How does a small helical protein grip a surface that mixes greasy, aromatic and charged groups? It has to cover the nonpolar patches while leaving the polar groups with partners or with water. Our target, a DUF7662 domain-containing protein from Clostridia, poses this problem at a site made of helices and loops. All structures and binding effects here are computed, so treat them as informed guesses rather than measurements.

Target sequence: MDINAIVLELMSRIKVLEEKMKALEEKCDLRKTDKPSFPFDKISDKYRSLAEHLYEKWEKRITLSYGEIEAILGFQLPPTAYKIPRSYWANTLTHTYATSWLSVGYKAKVDIDTFTVTFDRSLL

Starting binder, 66 residues: GNYEYLDEKRAEKFFEFLMKEFPEEPDVIDEFMDFIFKNGIFNLSEKELKRLFRKFKREYRRRGLL

The predicted pose of the binder on its target:
Amino acid sequence: MDINAIVLELMSRIKVLEEKMKALEEKCDLRKTDKPSFPFDKISDKYRSLAEHLYEKWEKRITLSYGEIEAILGFQLPPTAYKIPRSYWANTLTHTYATSWLSVGYKAKVDIDTFTVTFDRSLL
Amino acid sequence: GNYEYLDEKRAEKFFEFLMKEFPEEPDVIDEFMDFIFKNGIFNLSEKELKRLFRKFKREYRRRGLL
Repeated sequence: MDINAIVLELMSRIKVLEEKMKALEEKCDLRKTDKPSFPFDKISDKYRSLAEHLYEKWEKRITLSYGEIEAILGFQLPPTAYKIPRSYWANTLTHTYATSWLSVGYKAKVDIDTFTVTFDRSLL
Repeated sequence: GNYEYLDEKRAEKFFEFLMKEFPEEPDVIDEFMDFIFKNGIFNLSEKELKRLFRKFKREYRRRGLL
């Protein structure tokens, strides 16, 4: 594997994606930041620290225990995460908190025996 | 057993439905699902589920207005 060739390819793709993201942000940022009818920002915001953690680390695969996730979030995961963990960590945009890993580019996979979550970043 | 598996599958369907129908209420949904689990309330139609959730949300918000 030629690491230098991979890095150059990624840098090129990042530049293209940055331009596309800038255009999309112009469309969508007004809905994200200052809508007066946006009373639930803070509920979505409580998972923002997980998104920031994944983005800052940016490793292809990040494994976090529930305890580590709770420390990052600043609160305990709900009973739902323990009782139906596969549904709780489902990779679907209908779950508003799932945007915290999906929007960064990760997919979650829970290990129900150890209560750990592996976030895997897909490179396309 | 079998009944525990069916209850889990029903709970998963309730959770998926509620997250889709009330995407702005994840905290209330989590509390509601805990209520469902504690009381074993897994035999609900979608209409009954939505009605029960709205009633639950109303009471949850009343308590949360402290």

On the binder's first helix, Phe15 nestles among target Thr80, Ile84, Ser87, Tyr88, His95 and Tyr97, flanked by Glu12, Glu16, Met19 and Lys20. On its second helix, Asp27 forms a salt bridge to target Lys46, while Asp30, Asp34 and Phe37 lie along the target from Pro78 to Ile84. Every swap is made in the binder and judged against the parent sequence, meaning the best design so far.

We begin with M19S and F37H, whose predicted consequence for complex formation is a large loss. In the parent, Met19 rests against target His95 and Tyr97, and Phe37 against Lys83 and Ile84. The variant cannot be placed reliably. Both swaps trade nonpolar surface for a smaller, polar group, and either could be responsible.

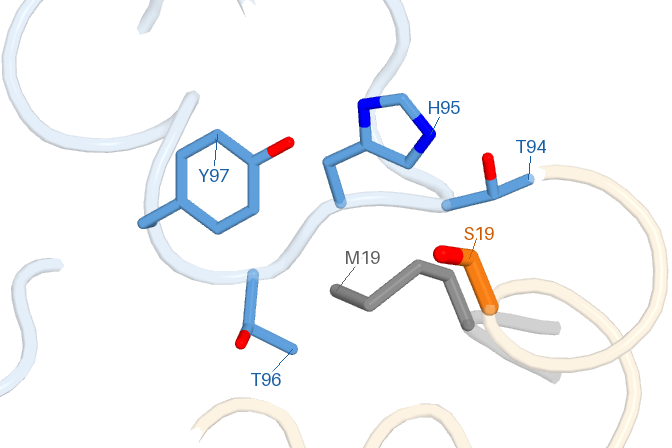
M19S near target His95 and Tyr97, with the old side chain gray, the new one orange and target residues blue. Here and below, any dashes link polar atoms that lie close in one sampled model; some don't hold up in repeat predictions, and the text doesn't count them.

Our model suggests that A11L with M19F leaves recognition about the same. Position 11, on the first helix, only grazes target Ile84 as either residue. Phe19 keeps the methionine's partners and adds target Thr94, but Asp30 loses its hydrogen bond to target Thr80 and Phe37 slips off Ile84. Gains and losses may cancel, and the parent stays.

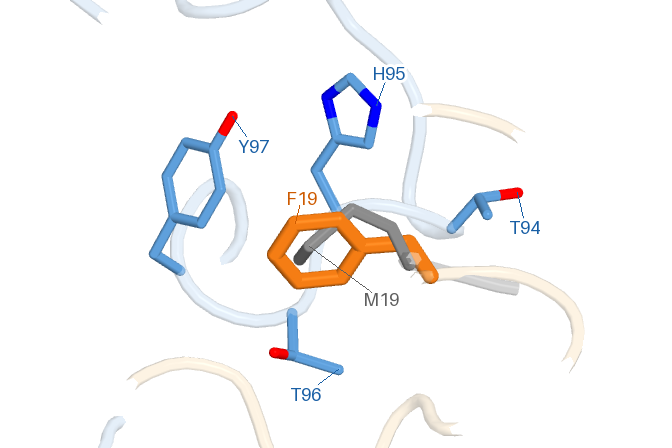
M19F beside target Thr94, His95 and Tyr97.

The predicted affinity conferred by E12L and E25M trails the parent's by far. Glu12 lies against target Ile84 and Ser87, whereas Glu25, in a loop, has no consistent partner. Leucine might seem a natural neighbour for isoleucine, yet no dependable binding arrangement emerges.

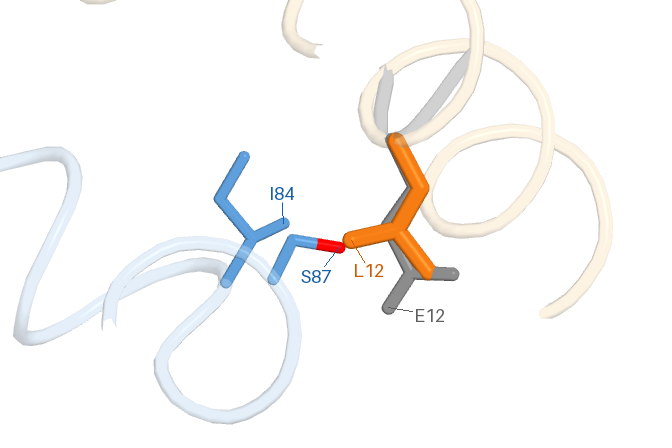
E12L, overlaid on the parent's pose, near target Ile84 and Ser87.

With E12L and R61Y, modelled recognition is much poorer, and the binder's position is again uncertain. Arg61 sits on the third helix, outside the interface. The shared leucine is therefore the likelier cause, though it is never tested alone. Glutamate may suit this spot by offering a hydrocarbon stem along with a water-friendly tip.

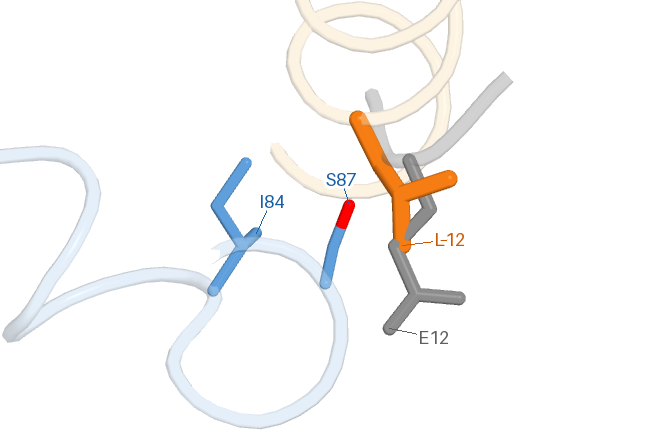
E12L beside target Ile84 and Ser87.

Carrying E16D and F37Y, the binder is expected to bind worse. The shorter Asp16 preserves the hydrogen bond to target His95. Tyr37 still meets target Lys83 but leaves Ile84, while Asp30 loses its bond to target Thr80 and Asp34 its contact with Pro79. These losses all fall on the second helix, hinting that the added hydroxyl fits poorly.

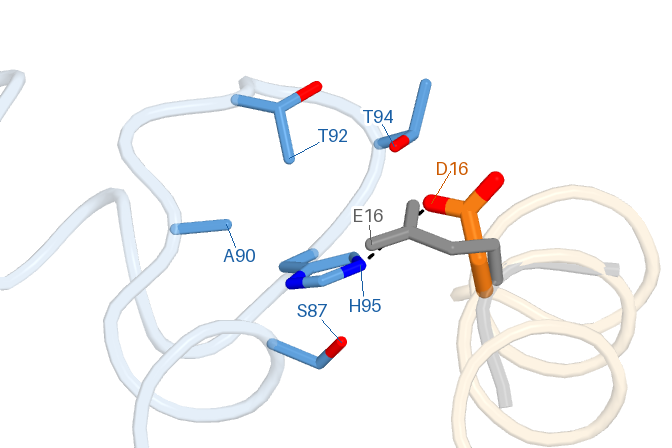
E16D with target Ser87, Thr94 and His95.

For F15T with E16Q, the computed consequence is a large loss. Glutamine could in principle still hydrogen-bond to target His95, but threonine cannot fill the space of the Phe15 ring. No credible complex is found, and the missing ring is the more natural suspect.

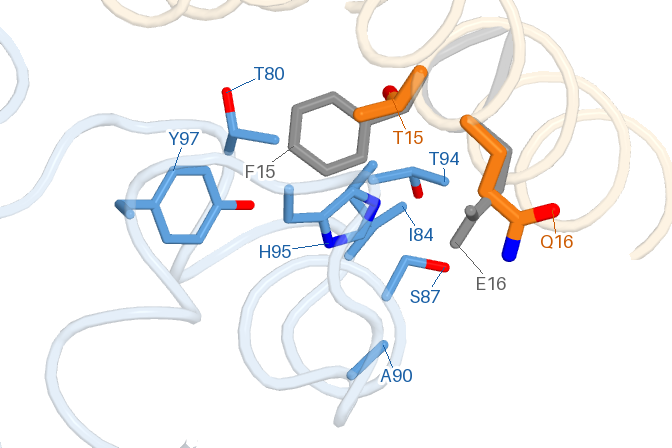
F15T and E16Q, overlaid on the parent's pose, among target Thr80, Ile84, Ser87, His95 and Tyr97.

The model suggests that E16M with D30H enhances recognition. Met16 replaces the hydrogen bond to target His95 with nonpolar contact. His30 keeps the aspartate's contact with target Pro78 and its hydrogen bond to Thr80, and also reaches Tyr88 and Tyr97. Binder Met33 now settles against target Thr80, although Phe15 lets go of Tyr97. A ring that can both hydrogen-bond and lean on aromatics seems well matched here, but the credit belongs to the pair. This variant becomes the parent sequence.

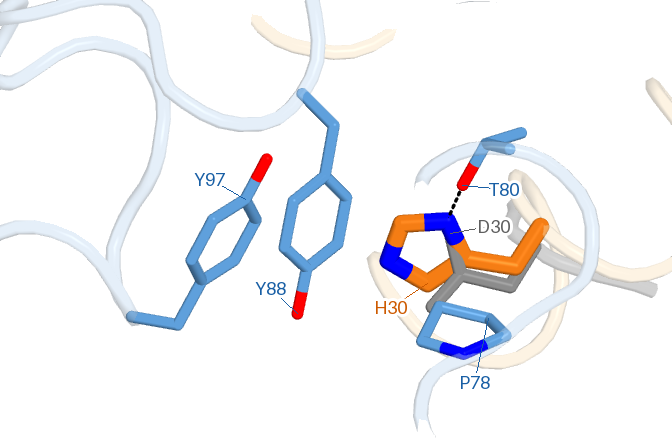
D30H among target Pro78, Thr80, Tyr88 and Tyr97.

With D27Q and H30N, expected affinity falls far below the new parent's. Neutral glutamine cannot make the salt bridge to target Lys46, and asparagine lacks the ring that meets Tyr88 and Tyr97. The binder finds no convincing placement, and we cannot separate the two effects.

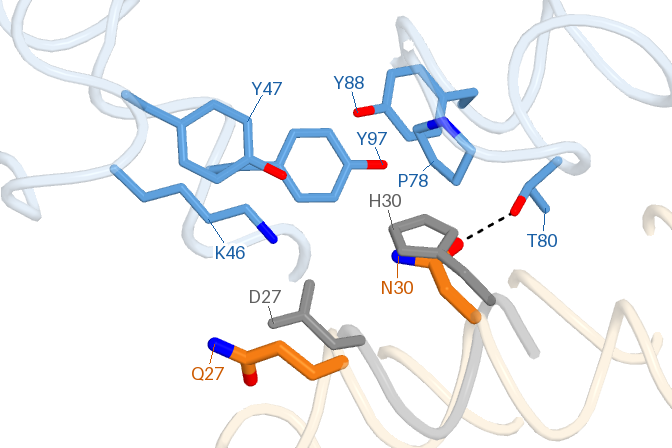
D27Q and H30N near target Lys46, Thr80, Tyr88 and Tyr97.

In the E8I and E24G variant, predicted recognition is better. Ile8, on the first helix, only brushes target Lys83 and Ile84, as the glutamate did. Gly24, in the loop, comes just within reach of target Thr96, and binder Pro26 gains contact with target Tyr97. Glycine's flexibility may let the start of the second helix sit closer, though such modest contacts leave the cause open. Both swaps join the parent sequence.

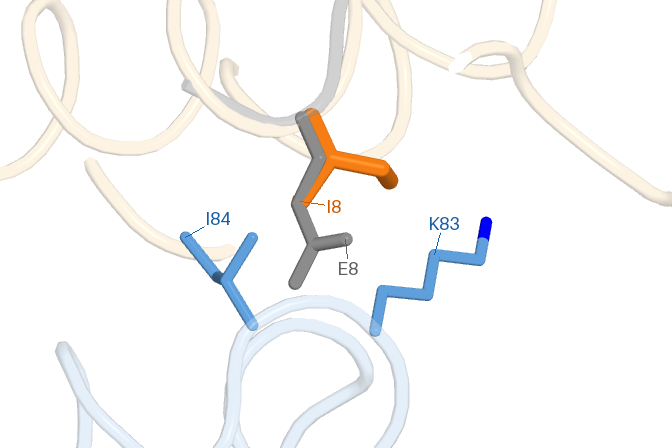
E8I near target Lys83 and Ile84.

With E12K and D34K in place, the binder is expected to bind far worse. In the current parent, Asp34 touches target Pro79 and forms a salt bridge with Lys83, while Glu12 still lies on Ile84 and Ser87. The variant has no reliable pose. Two charge reversals near target Lys83 and Arg86 plausibly turn attraction into repulsion.

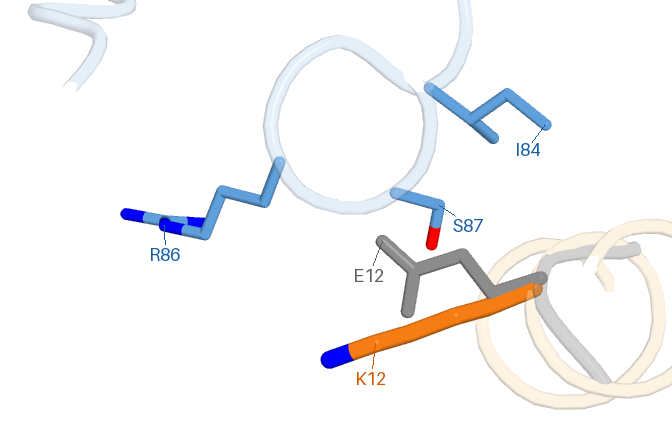
E12K, overlaid on the parent's pose, near target Ile84, Arg86 and Ser87.

The predicted result of G1S with F56L is a large loss. Neither the terminal Gly1 nor Phe56 on the third helix holds on to the target, so contacts do not explain why the complex becomes uncertain. Phe56 may support the binder's own fold.

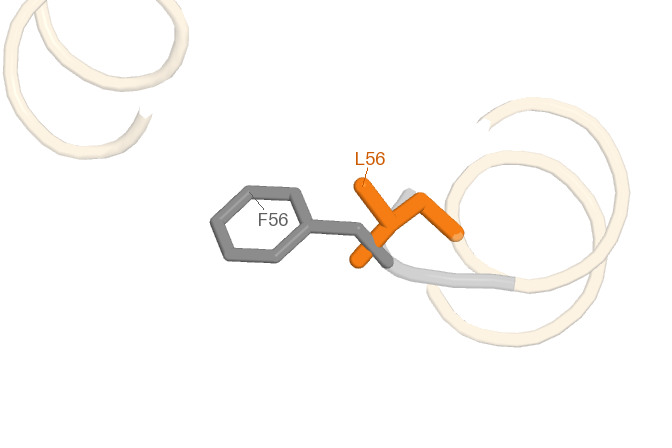
F56L, overlaid on the parent's pose, with no target residue close enough to draw.

Our model suggests that M33I with I36V greatly hinders recognition. Met33 lies against target Thr80, while Ile36, also on the second helix, has no lasting target contact. No trustworthy complex forms. Isoleucine branches close to the backbone and may be unable to follow methionine's path.

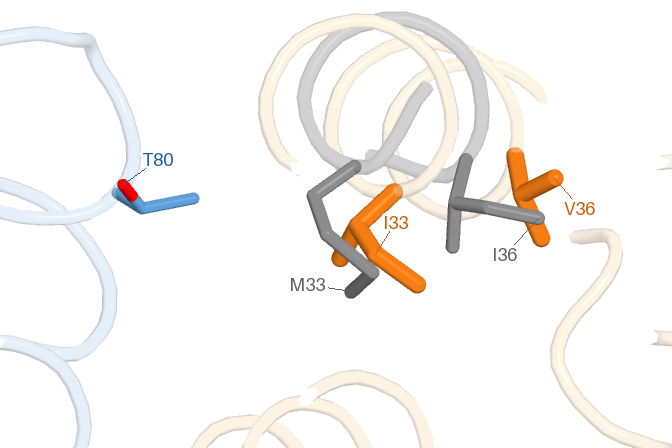
M33I and I36V, overlaid on the parent's pose, with target Thr80.

The computed affinity with K13R and M33I is far below the parent's, again without a settled pose. K13R is a conservative swap at a first-helix position that does not engage the target. Suspicion thus falls on the recurring isoleucine and the contact with target Thr80.

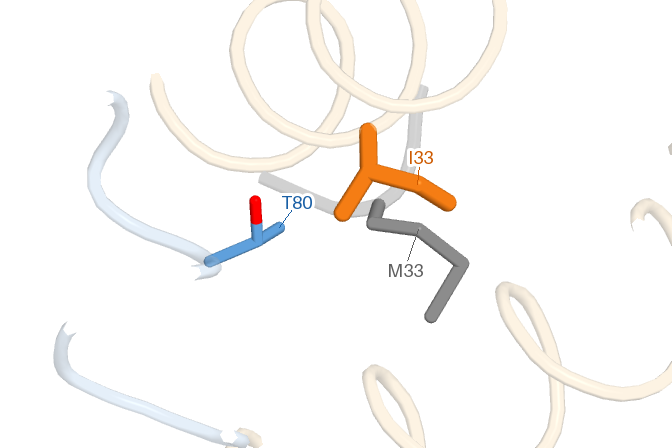
M33I beside target Thr80.

With K20Q and M33A, modelled recognition is much poorer, and placement is unreliable. Lys20 normally rests on target Thr94, so both swaps touch the interface. Alanine is probably too short to reach target Thr80. Together with the isoleucine results, this suggests that position 33 needs length and flexibility as well as nonpolar character.

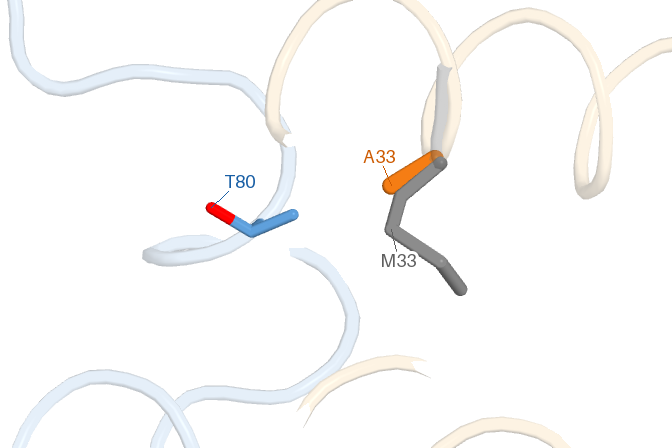
M33A, overlaid on the parent's pose, near target Thr80.

Given K20E and F37L, the binder is predicted to bind far worse. Here it does keep a pose. Glu20 still meets target Thr94, and Leu37 keeps Lys83 but loses Ile84. New contacts of Met16 with target Ala90 and of His30 with Thr80 do not compensate. Leucine, like tyrosine earlier, gives up Ile84, which may matter, though the charge reversal at 20 could also contribute.

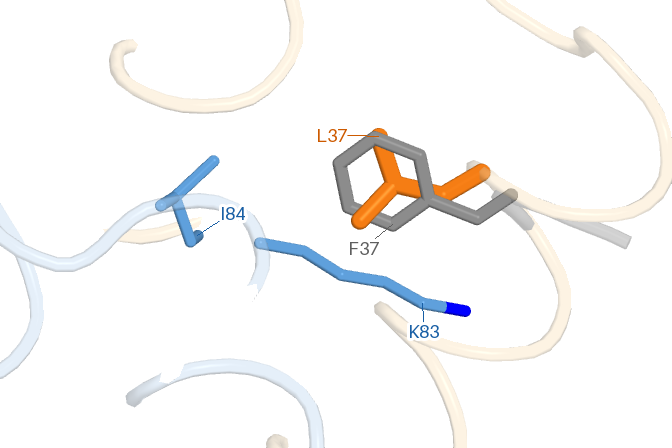
F37L beside target Lys83 and Ile84.

For P26Y with D34W, the expected consequence is a large loss, with no well-defined complex. Compact Pro26 sits against target Tyr97, and Asp34 pairs with Lys83 beside Pro79. The bulky rings may crowd both spots, and tryptophan cannot form the salt bridge.

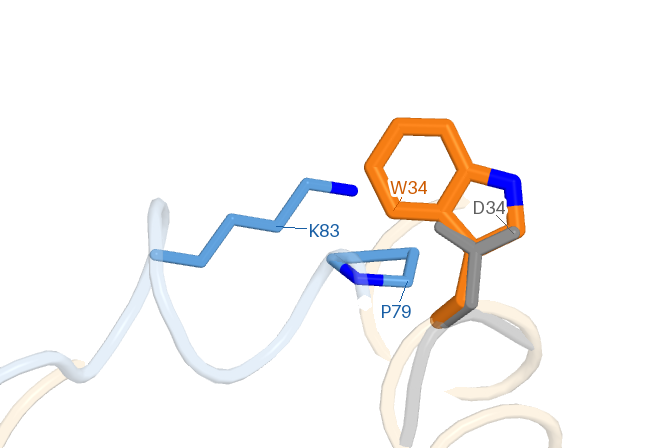
D34W, overlaid on the parent's pose, near target Pro79 and Lys83.

The best design overall carries E8I, E16M, E24G and D30H. It is predicted to bind far better than the starting binder, and its interface is modelled with confidence.

Final binder: GNYEYLDIKRAEKFFMFLMKEFPGEPDVIHEFMDFIFKNGIFNLSEKELKRLFRKFKREYRRRGLL

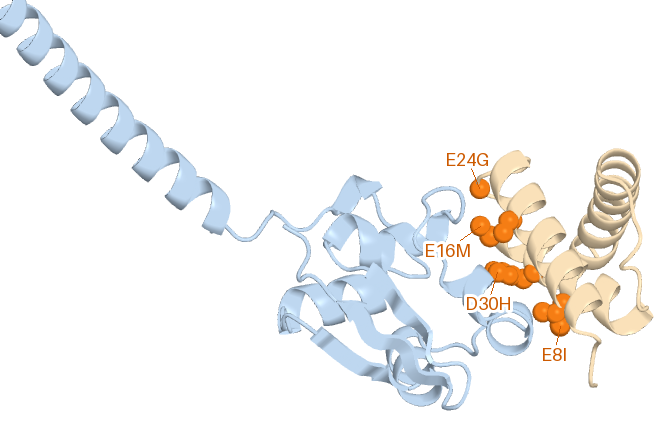
The final complex, with the target pale blue, the binder pale orange and side chains that differ from the start as orange spheres.

What does this target want? Since the swaps come in pairs, each preference is an inference. On the binder's first helix, the predictions favor a large aromatic ring at 15, set among target Thr80, Ile84, Ser87, Tyr88 and His95. They favor methionine at 16 against Ser87 and His95, and a sizeable nonpolar residue at 19 against His95 and Tyr97. Glutamate at 12 and lysine at 20 are best retained, and isoleucine at 8 with glycine at 24 is favored as a pair.

On the second helix, they favor proline at 26 against target Tyr97, and histidine at 30, bonding to Thr80 while touching Pro78, Tyr88 and Tyr97. Methionine at 33 covers Thr80, phenylalanine at 37 spans Lys83 and Ile84, and aspartates at 27 and 34 answer Lys46 and Lys83. The predictions argue against removing or reversing those charges, shrinking the side chains at 15 or 19, replacing Met33 with a short or branched residue, and assuming that a position outside the interface, such as binder Phe56, is free to change.